User: The target is a Staphylococcus DUF3168 domain-containing protein: MQSAQFQLFNYIFKQVSALGVPVITMRDYHDDVPYPFVMIQSMTDDEHKATFDSYTGRPSATLHIWGLDDDRGAHDALYMQVHNILSDDIALDGYTLFNAQINTNVSDNDTTEQTLIHTTINVEYDAH

The starting minibinder is: SERERLRESYKRLQEKRERKRAKAKELRKEIKEEEEEEEKEEIEEEIRRLRQKIAVLEPIMEILLEEMQRREQ

In silico complex, binder last:
């Protein structure tokens, strides 16, 4: 039985990948990843397993979306699709996640000719 | 350990960033010496791509650093 945190990571990875954009972790970033892409902020299973041995917390995830401002509408549409995925109740193996609490932050980086859009999404769930 | 893996990832991205910064600086010198407009446009496009990659690397490196600090506690 995999932990709720690990199962949540795999669920998000699978569901967001089905949207047809690149999905990576912090360790997998490379120069050839095209915009827009989603990064799932991941943590080692070993340390999270130790923290989760007496599981009483709320499973959580942090996602990052990067895109260019040449198609801000496409960035917003991708965000909404990701938000919809995160908002649903999630049936995992041995857990049900519900009551998603989502916080979003959008920032623009205009240090280049083309503004880079960075959206950060934090989600926490209740679990039973 | 995961902290060591995060540090290795941070170092890898830091090296990528420094190589891109060095390349962009080299290309800016090349533009000053280039007289042909088509070549200048190609060099400017490459600098733009390098700047975009740096702009993504920096927040990712910040995220890695924050995660390493969280795990120290």
């Amino acid at each position: 039985m995999q932990s709720a945190q690990f199962q949540l990571f795999n669920y998000i990875f699978k569901q967001v990948s089905a949207l047809g954009v690149p999905v990576i972790t912090m360790r997998d970033y490379h120069d050839d990843v095209p915009y827009p892409f989603v990064m799932i902020q991941s943590m080692t299973d070993d340390e999270h397993k130790a923290t989760f041995d007496s599981y009483t917390g709320r499973p959580s995830a942090t996602l990052h979306i990067w895109g260019l401002d040449d198609d801000r509408g496409a960035h917003d549409a991708l965000y909404m699709q990701v938000h919809n995925i995160l908002s649903d109740d999630i049936a995992l193996d041995g857990y049900t996640l519900f009551n998603a609490q989502i916080n979003t932050n959008v920032s623009d980086n205009d240090t280049t000719e083309q503004t880079l859009i960075h959206t950060t999404i934090n989600v926490e769930y209740d679990a039973h | 350990s995961e902290r060591e893996r995060l540090r290795e990832s941070y170092k890898r991205l830091q090296e990528k960033r420094e190589r891109k910064r060095a390349k962009a600086k080299e290309l800016r010198k090349e533009i000053k010496e280039e007289e042909e407009e088509e070549e200048k446009e190609e060099i400017e496009e490459e600098i733009r791509r390098l700047r975009q990659k740096i702009a993504v690397l920096e927040p990712i490196m910040e995220i890695l650093l924050e995660e390493m600090q969280r795990r120290e506690q």

Where do they meet?

Model: The binder's second helix lies across target strands bearing M39, H64, W66 and L116, and reaches nearby M26 and Y29. Its first helix makes polar contacts around target R27 and D31. All structures and outcomes here are computed, with no experimental measurement behind them.

User: Tell me what L6T, R51H, A55T and I60F together do to affinity.

Model: They lower predicted affinity. Binder I60 originally nestles against target Y29, M39 and W66, and binder R51 against target T112, but this candidate cannot be placed reliably. Phenylalanine may crowd position 60, though no single mutation can be blamed.

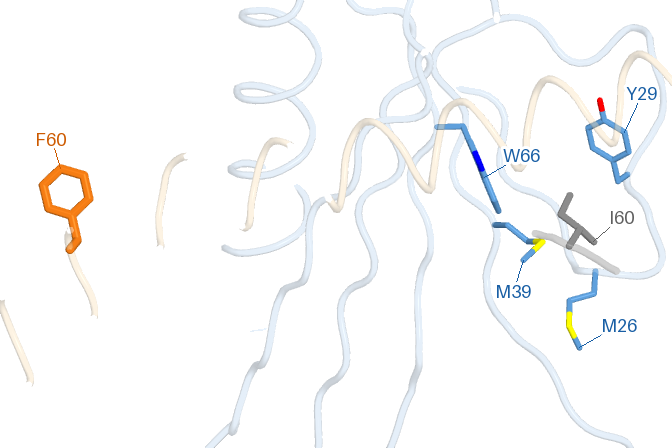
I60F overlaid on the earlier pose near target M26, Y29, M39 and W66, with the old side chain gray, the new orange and the target blue. These views use one predicted model apiece and draw its polar contacts as dashes; a bond that most other predictions lack is treated as absent in the text.

User: Suppose the starting design carries R28K. Is it a poorer binder?

Model: No, it is predicted to be about as good. Neither side chain keeps hold of the target from this first-helix position.

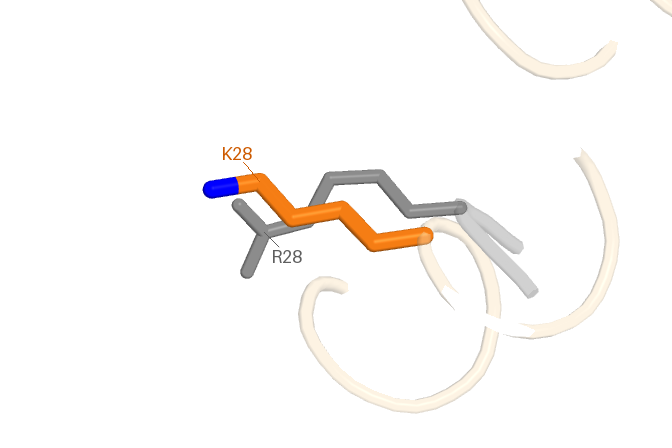
R28K, with no target residue close enough to draw.

User: Explain briefly how R70N changes binding.

Model: It leaves modelled binding as is. The arginine, late in the second helix, only grazes target M43, so asparagine gives up little.

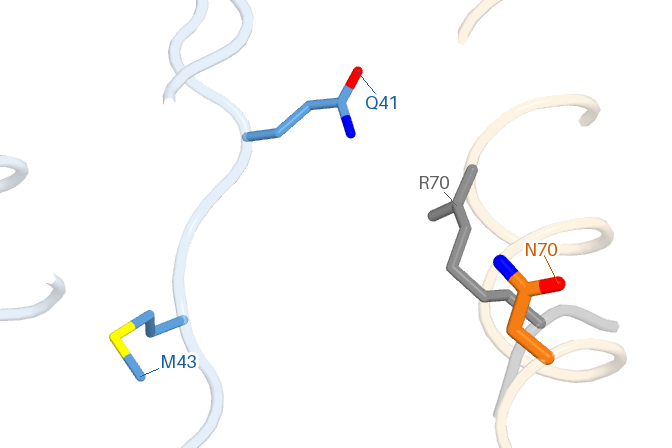
R70N near target Q41 and M43.

User: R48A would impair recognition. True?

Model: Not true; predicted recognition stays steady. The second-helix arginine brushes target E113 and Q114, while alanine rests against E113. The starting design remains the running best.

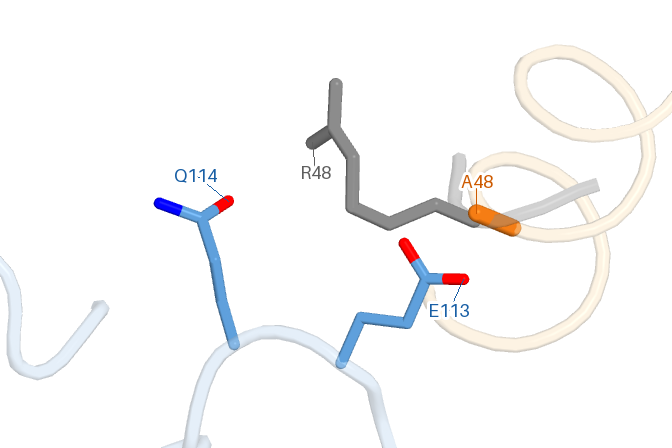
R48A beside target E113 and Q114.

User: What happens to binding with S9H?

Model: It is expected to go up. Serine in the first helix scarcely reaches target R27, whereas histidine leans on it and hydrogen-bonds to the target's M26 backbone. That reach seems to outweigh contacts lost by binder R12 and V56. S9H is kept.

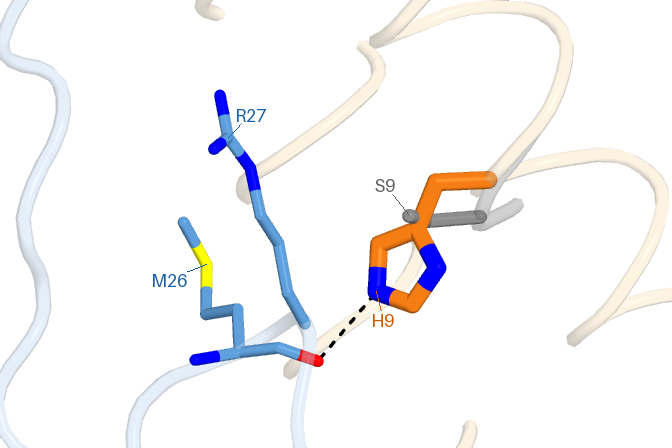
S9H beside target M26 and R27.

User: Tell me what adding K20W does to affinity.

Model: It raises predicted affinity greatly. This first-helix position trades a salt bridge with target D31 for packing against target Y29. Covering an aromatic ring plausibly pays more than an exposed charge pair, which competes with water. Binder E2, L6 and V56 also gain contacts, and K20W joins the running best.

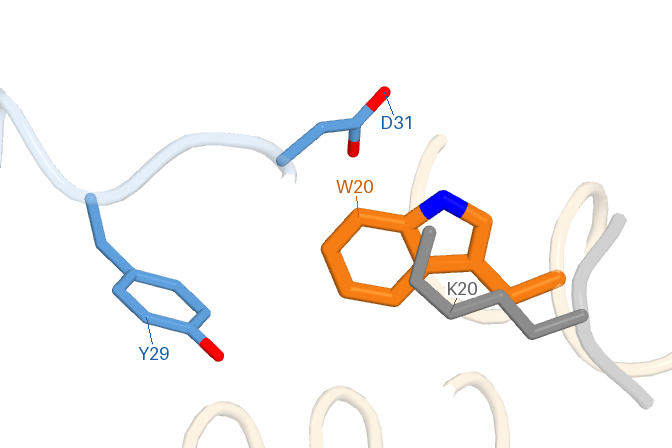
K20W with target Y29 and D31.

User: Suppose R5Q, V56A, L57F and E67A are added. Is the binder poorer?

Model: Yes, far poorer in the prediction. Beforehand, binder V56 sits against target Y29, F37 and W66, with binder L57 also on that tyrosine and binder E67 on target M43. No dependable pose emerges afterward. Alanine may leave a hollow at 56, but its effect is not isolated.

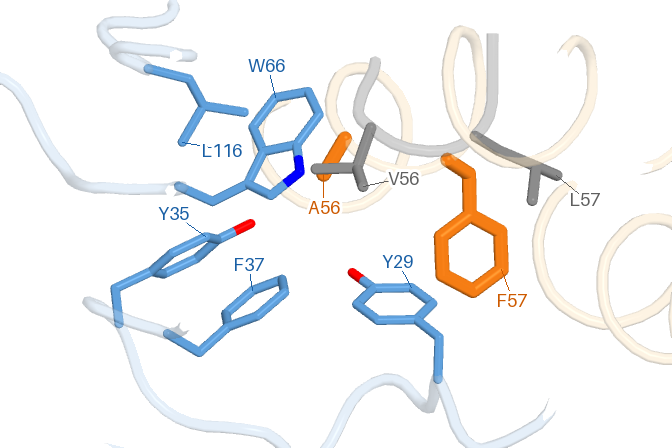
V56A and L57F near target Y29, F37 and W66.

User: Briefly, how does Q52S change binding?

Model: It erodes predicted binding. The second-helix glutamine lies against target Y35; serine instead touches target L116 and hydrogen-bonds to T115. Binder E2 also loses target T44. With both gains and losses, the contacts do not clearly explain the drop.

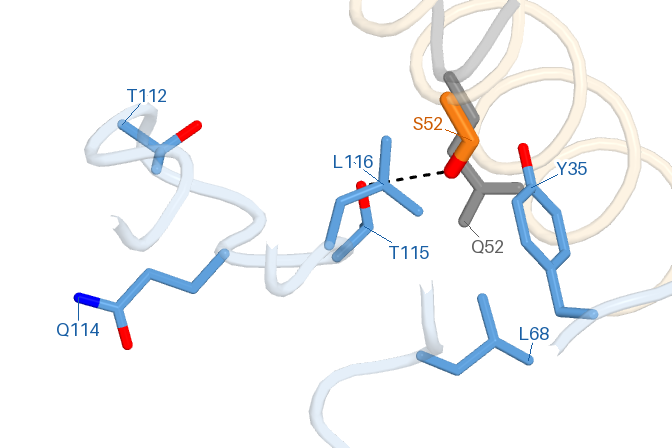
Q52S among target Y35, T115 and L116.

User: H9Q, E35S, A55V and E67K would impair recognition. True?

Model: True, as modelled. Binder Q9 keeps target R27 but loses M26, and binder K67 gives up packing on target M43. Binder V55 gains target W66, N109 and L116, and salt bridges form elsewhere, apparently without offsetting the losses. The candidate is dropped.

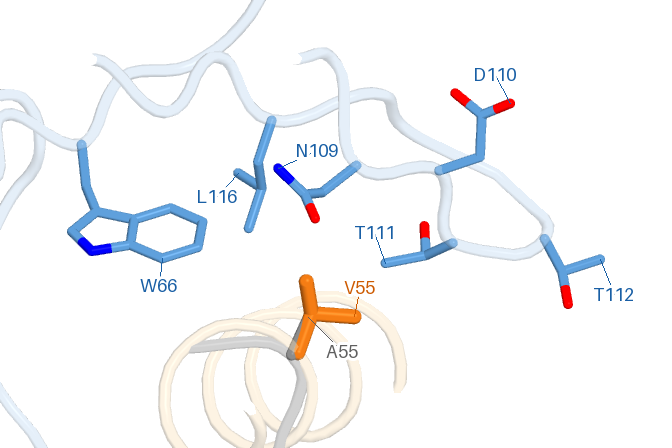
A55V near target W66, N109 and L116.

User: What happens to binding in the P59F candidate?

Model: It is predicted to rise. Proline already touches target W66 and H118; phenylalanine keeps both and adds H64. Its ring probably suits this aromatic patch, and removing proline may steady the second helix. The running best now carries S9H, K20W and P59F.

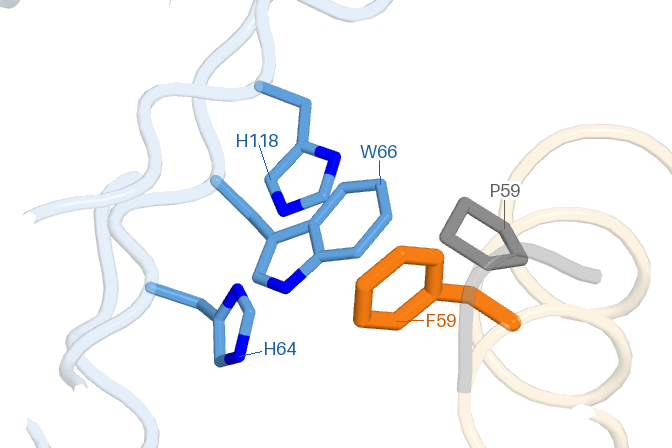
P59F with target H64, W66 and H118.

User: Tell me what R28K, Q52R, I63A and E67Y do to affinity.

Model: They leave computed affinity about unchanged. Binder R52 reaches target L68 and Q114, while binder A63 keeps target M26 but loses Q41 and M43. Binder Y67 meets target M43, as the glutamate does. Gains and losses may cancel, and none is kept.

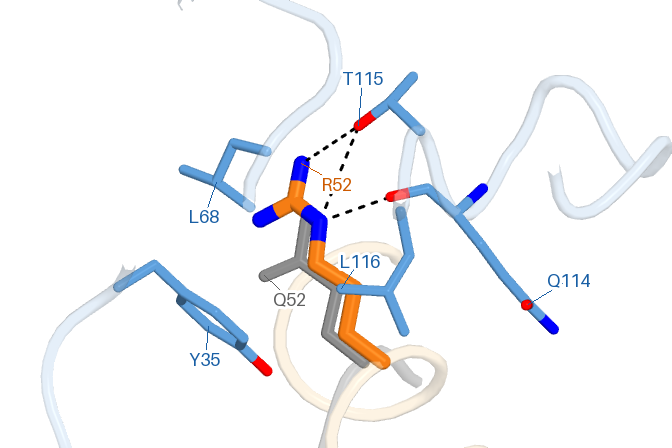
Q52R near target L68, Q114 and L116.

User: Suppose R48S, V56L, E67L and Q73E are present. Does binding suffer?

Model: Yes, it is predicted to suffer badly. Binder V56 fits against target Y29 and W66 in the running best, while this candidate has no trustworthy placement. Both candidates that alter V56 fare far worse, suggesting a size-sensitive fit, although each carries other mutations.

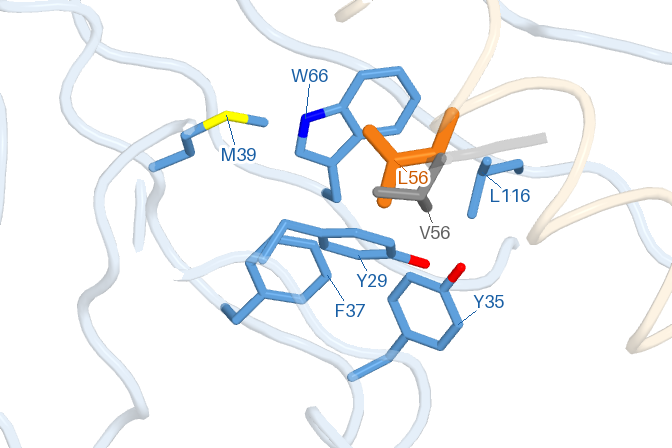
V56L among target Y29, F37, M39 and W66.

User: Explain how L13S, E18S, A55V and I63V change binding.

Model: They boost predicted binding. Binder V55 settles onto target N109 and L116, where alanine makes only glancing contact. Binder V63 keeps target M26 and Q41 but releases M43. Positions 13 and 18 have no lasting contact either way. Fuller packing at 55 may help, but credit belongs to the group, and all four carry forward.

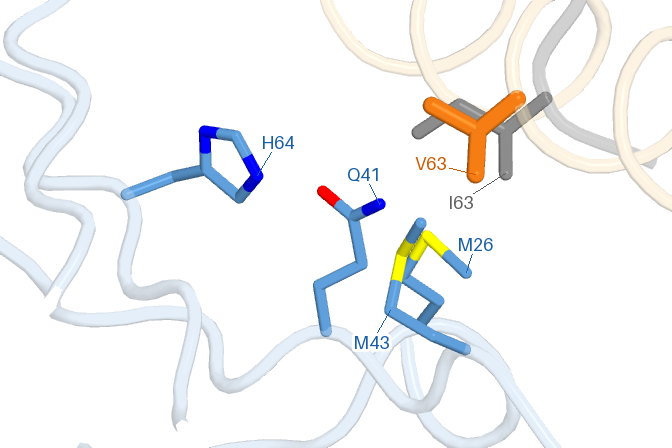
I63V beside target M26, Q41, M43 and H64.

User: On this running best, R28K would impair recognition. True?

Model: Not true; computed recognition holds steady. Again, neither arginine nor lysine engages the target.

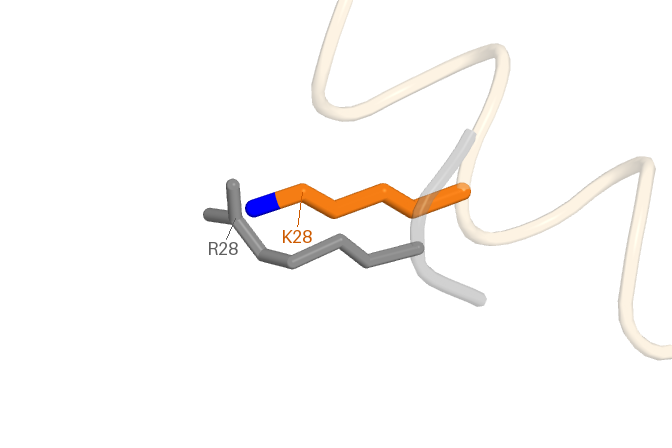
R28K, with no target residue in drawing range.

User: What happens to binding with E35S alone?

Model: It is expected to stay put. This binder loop position makes no stable target contact, with or without its charge.

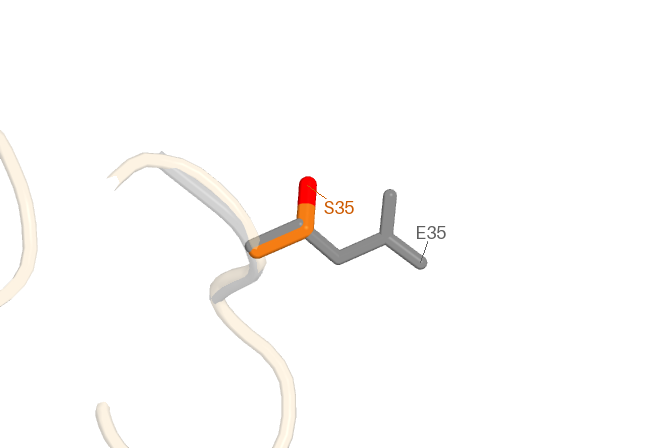
E35S, with the old binder overlaid on the new pose and no target residue nearby.

User: Tell me what E39R does to affinity.

Model: Predicted affinity is essentially unchanged. The charge reversal falls early in the second helix, where neither residue engages the target.

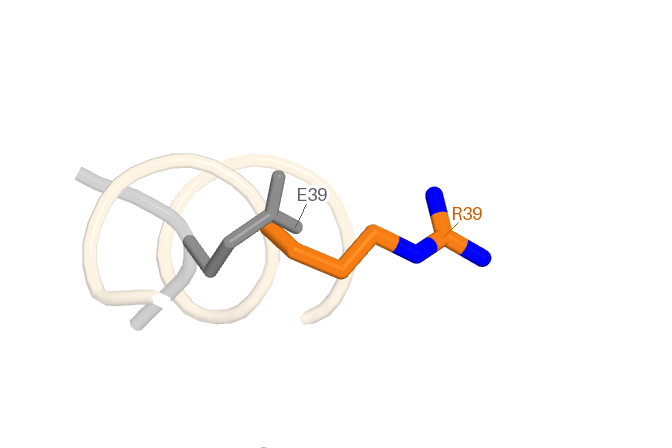
E39R, with no target residue near enough to show.

User: Suppose I60R is present. Is the binder poorer?

Model: Yes, much poorer by prediction. Isoleucine sits among target M26, Y29 and M39. Arginine hydrogen-bonds to the target backbone at M26 and D28, but both it and binder V56 lose target Y29. Burying a charge in this greasy patch probably costs more than those bonds return.

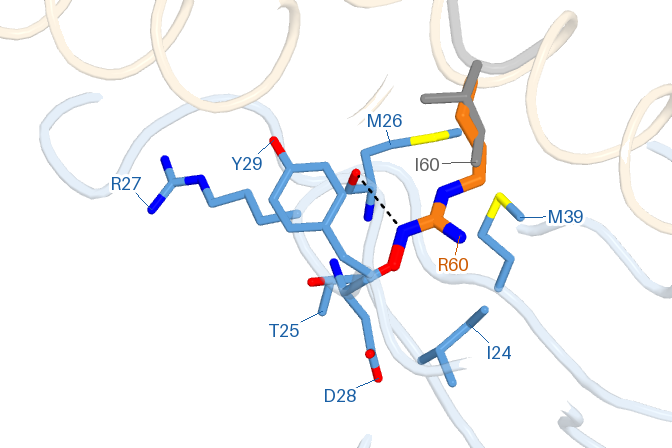
I60R among target M26, D28, Y29 and M39.

User: How do E2Y, R51K, Q52N and V55A change binding?

Model: They leave modelled binding about level. Binder Y2 gains packing on target M43 and T44, and binder N52 adds a hydrogen bond to target T115. Binder A55 loses most of valine's contact with target N109 and L116. These shifts may balance, and the running best stands.

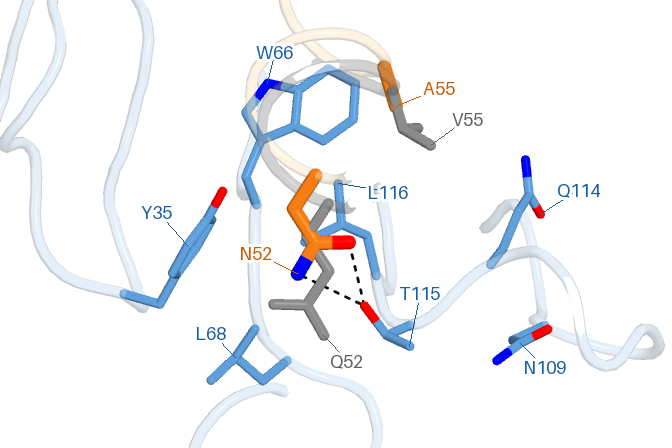
Q52N and V55A near target N109, T115 and L116.

User: R12E would impair recognition. True?

Model: Not true; predicted recognition is much the same. Although binder R12 hydrogen-bonds to the target backbone in the starting design, it has no persistent contact in the running best, and glutamate makes none either.

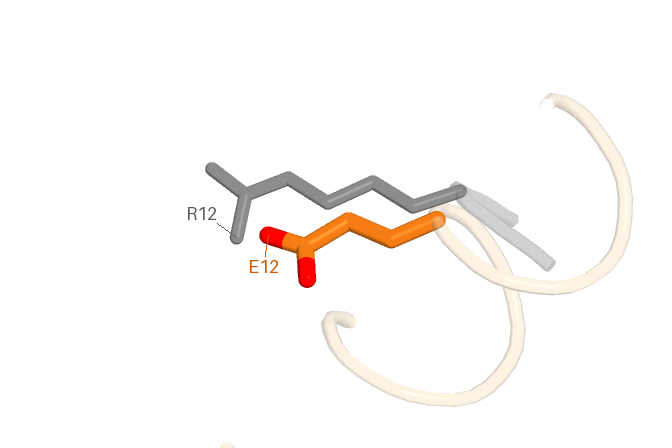
R12E, with no target residue close enough to appear.

User: Which design is best overall?

Model: The one with S9H, L13S, E18S, K20W, A55V, P59F and I63V, predicted to bind far better than the start through a confidently modelled interface.

Its sequence is: SERERLREHYKRSQEKRSRWRAKAKELRKEIKEEEEEEEKEEIEEEIRRLRQKIVVLEFIMEVLLEEMQRREQ

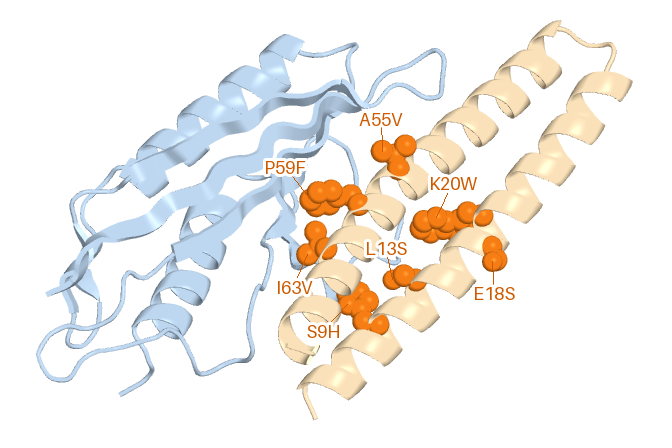
The final complex, with the target pale blue, the binder pale orange and the mutated side chains as orange spheres.

User: What does this target want from a binder?

Model: The predictions favor a hydrophobic face on the second helix: V56 against target Y29 and W66, I60 against target M26, Y29 and M39, and an aromatic ring at 59 against target H64, W66 and H118. Binder valines at 55 and 63 flank this core, though their benefit appears only within a group of mutations.

On the first helix, they favor rings with reach: histidine at 9 for target M26 and R27, and especially tryptophan at 20 for target Y29. At the rim, binder K16 hydrogen-bonds to the target's Y29 backbone, binder K53 pairs with target D32, and glutamine is preferred to serine at binder position 52.

The predictions argue against arginine at 60 and, less certainly, against phenylalanine there or resizing V56. Mutations at binder positions 12, 28, 35, 39 and 70, which have little or no target contact, offer no clear predicted gain.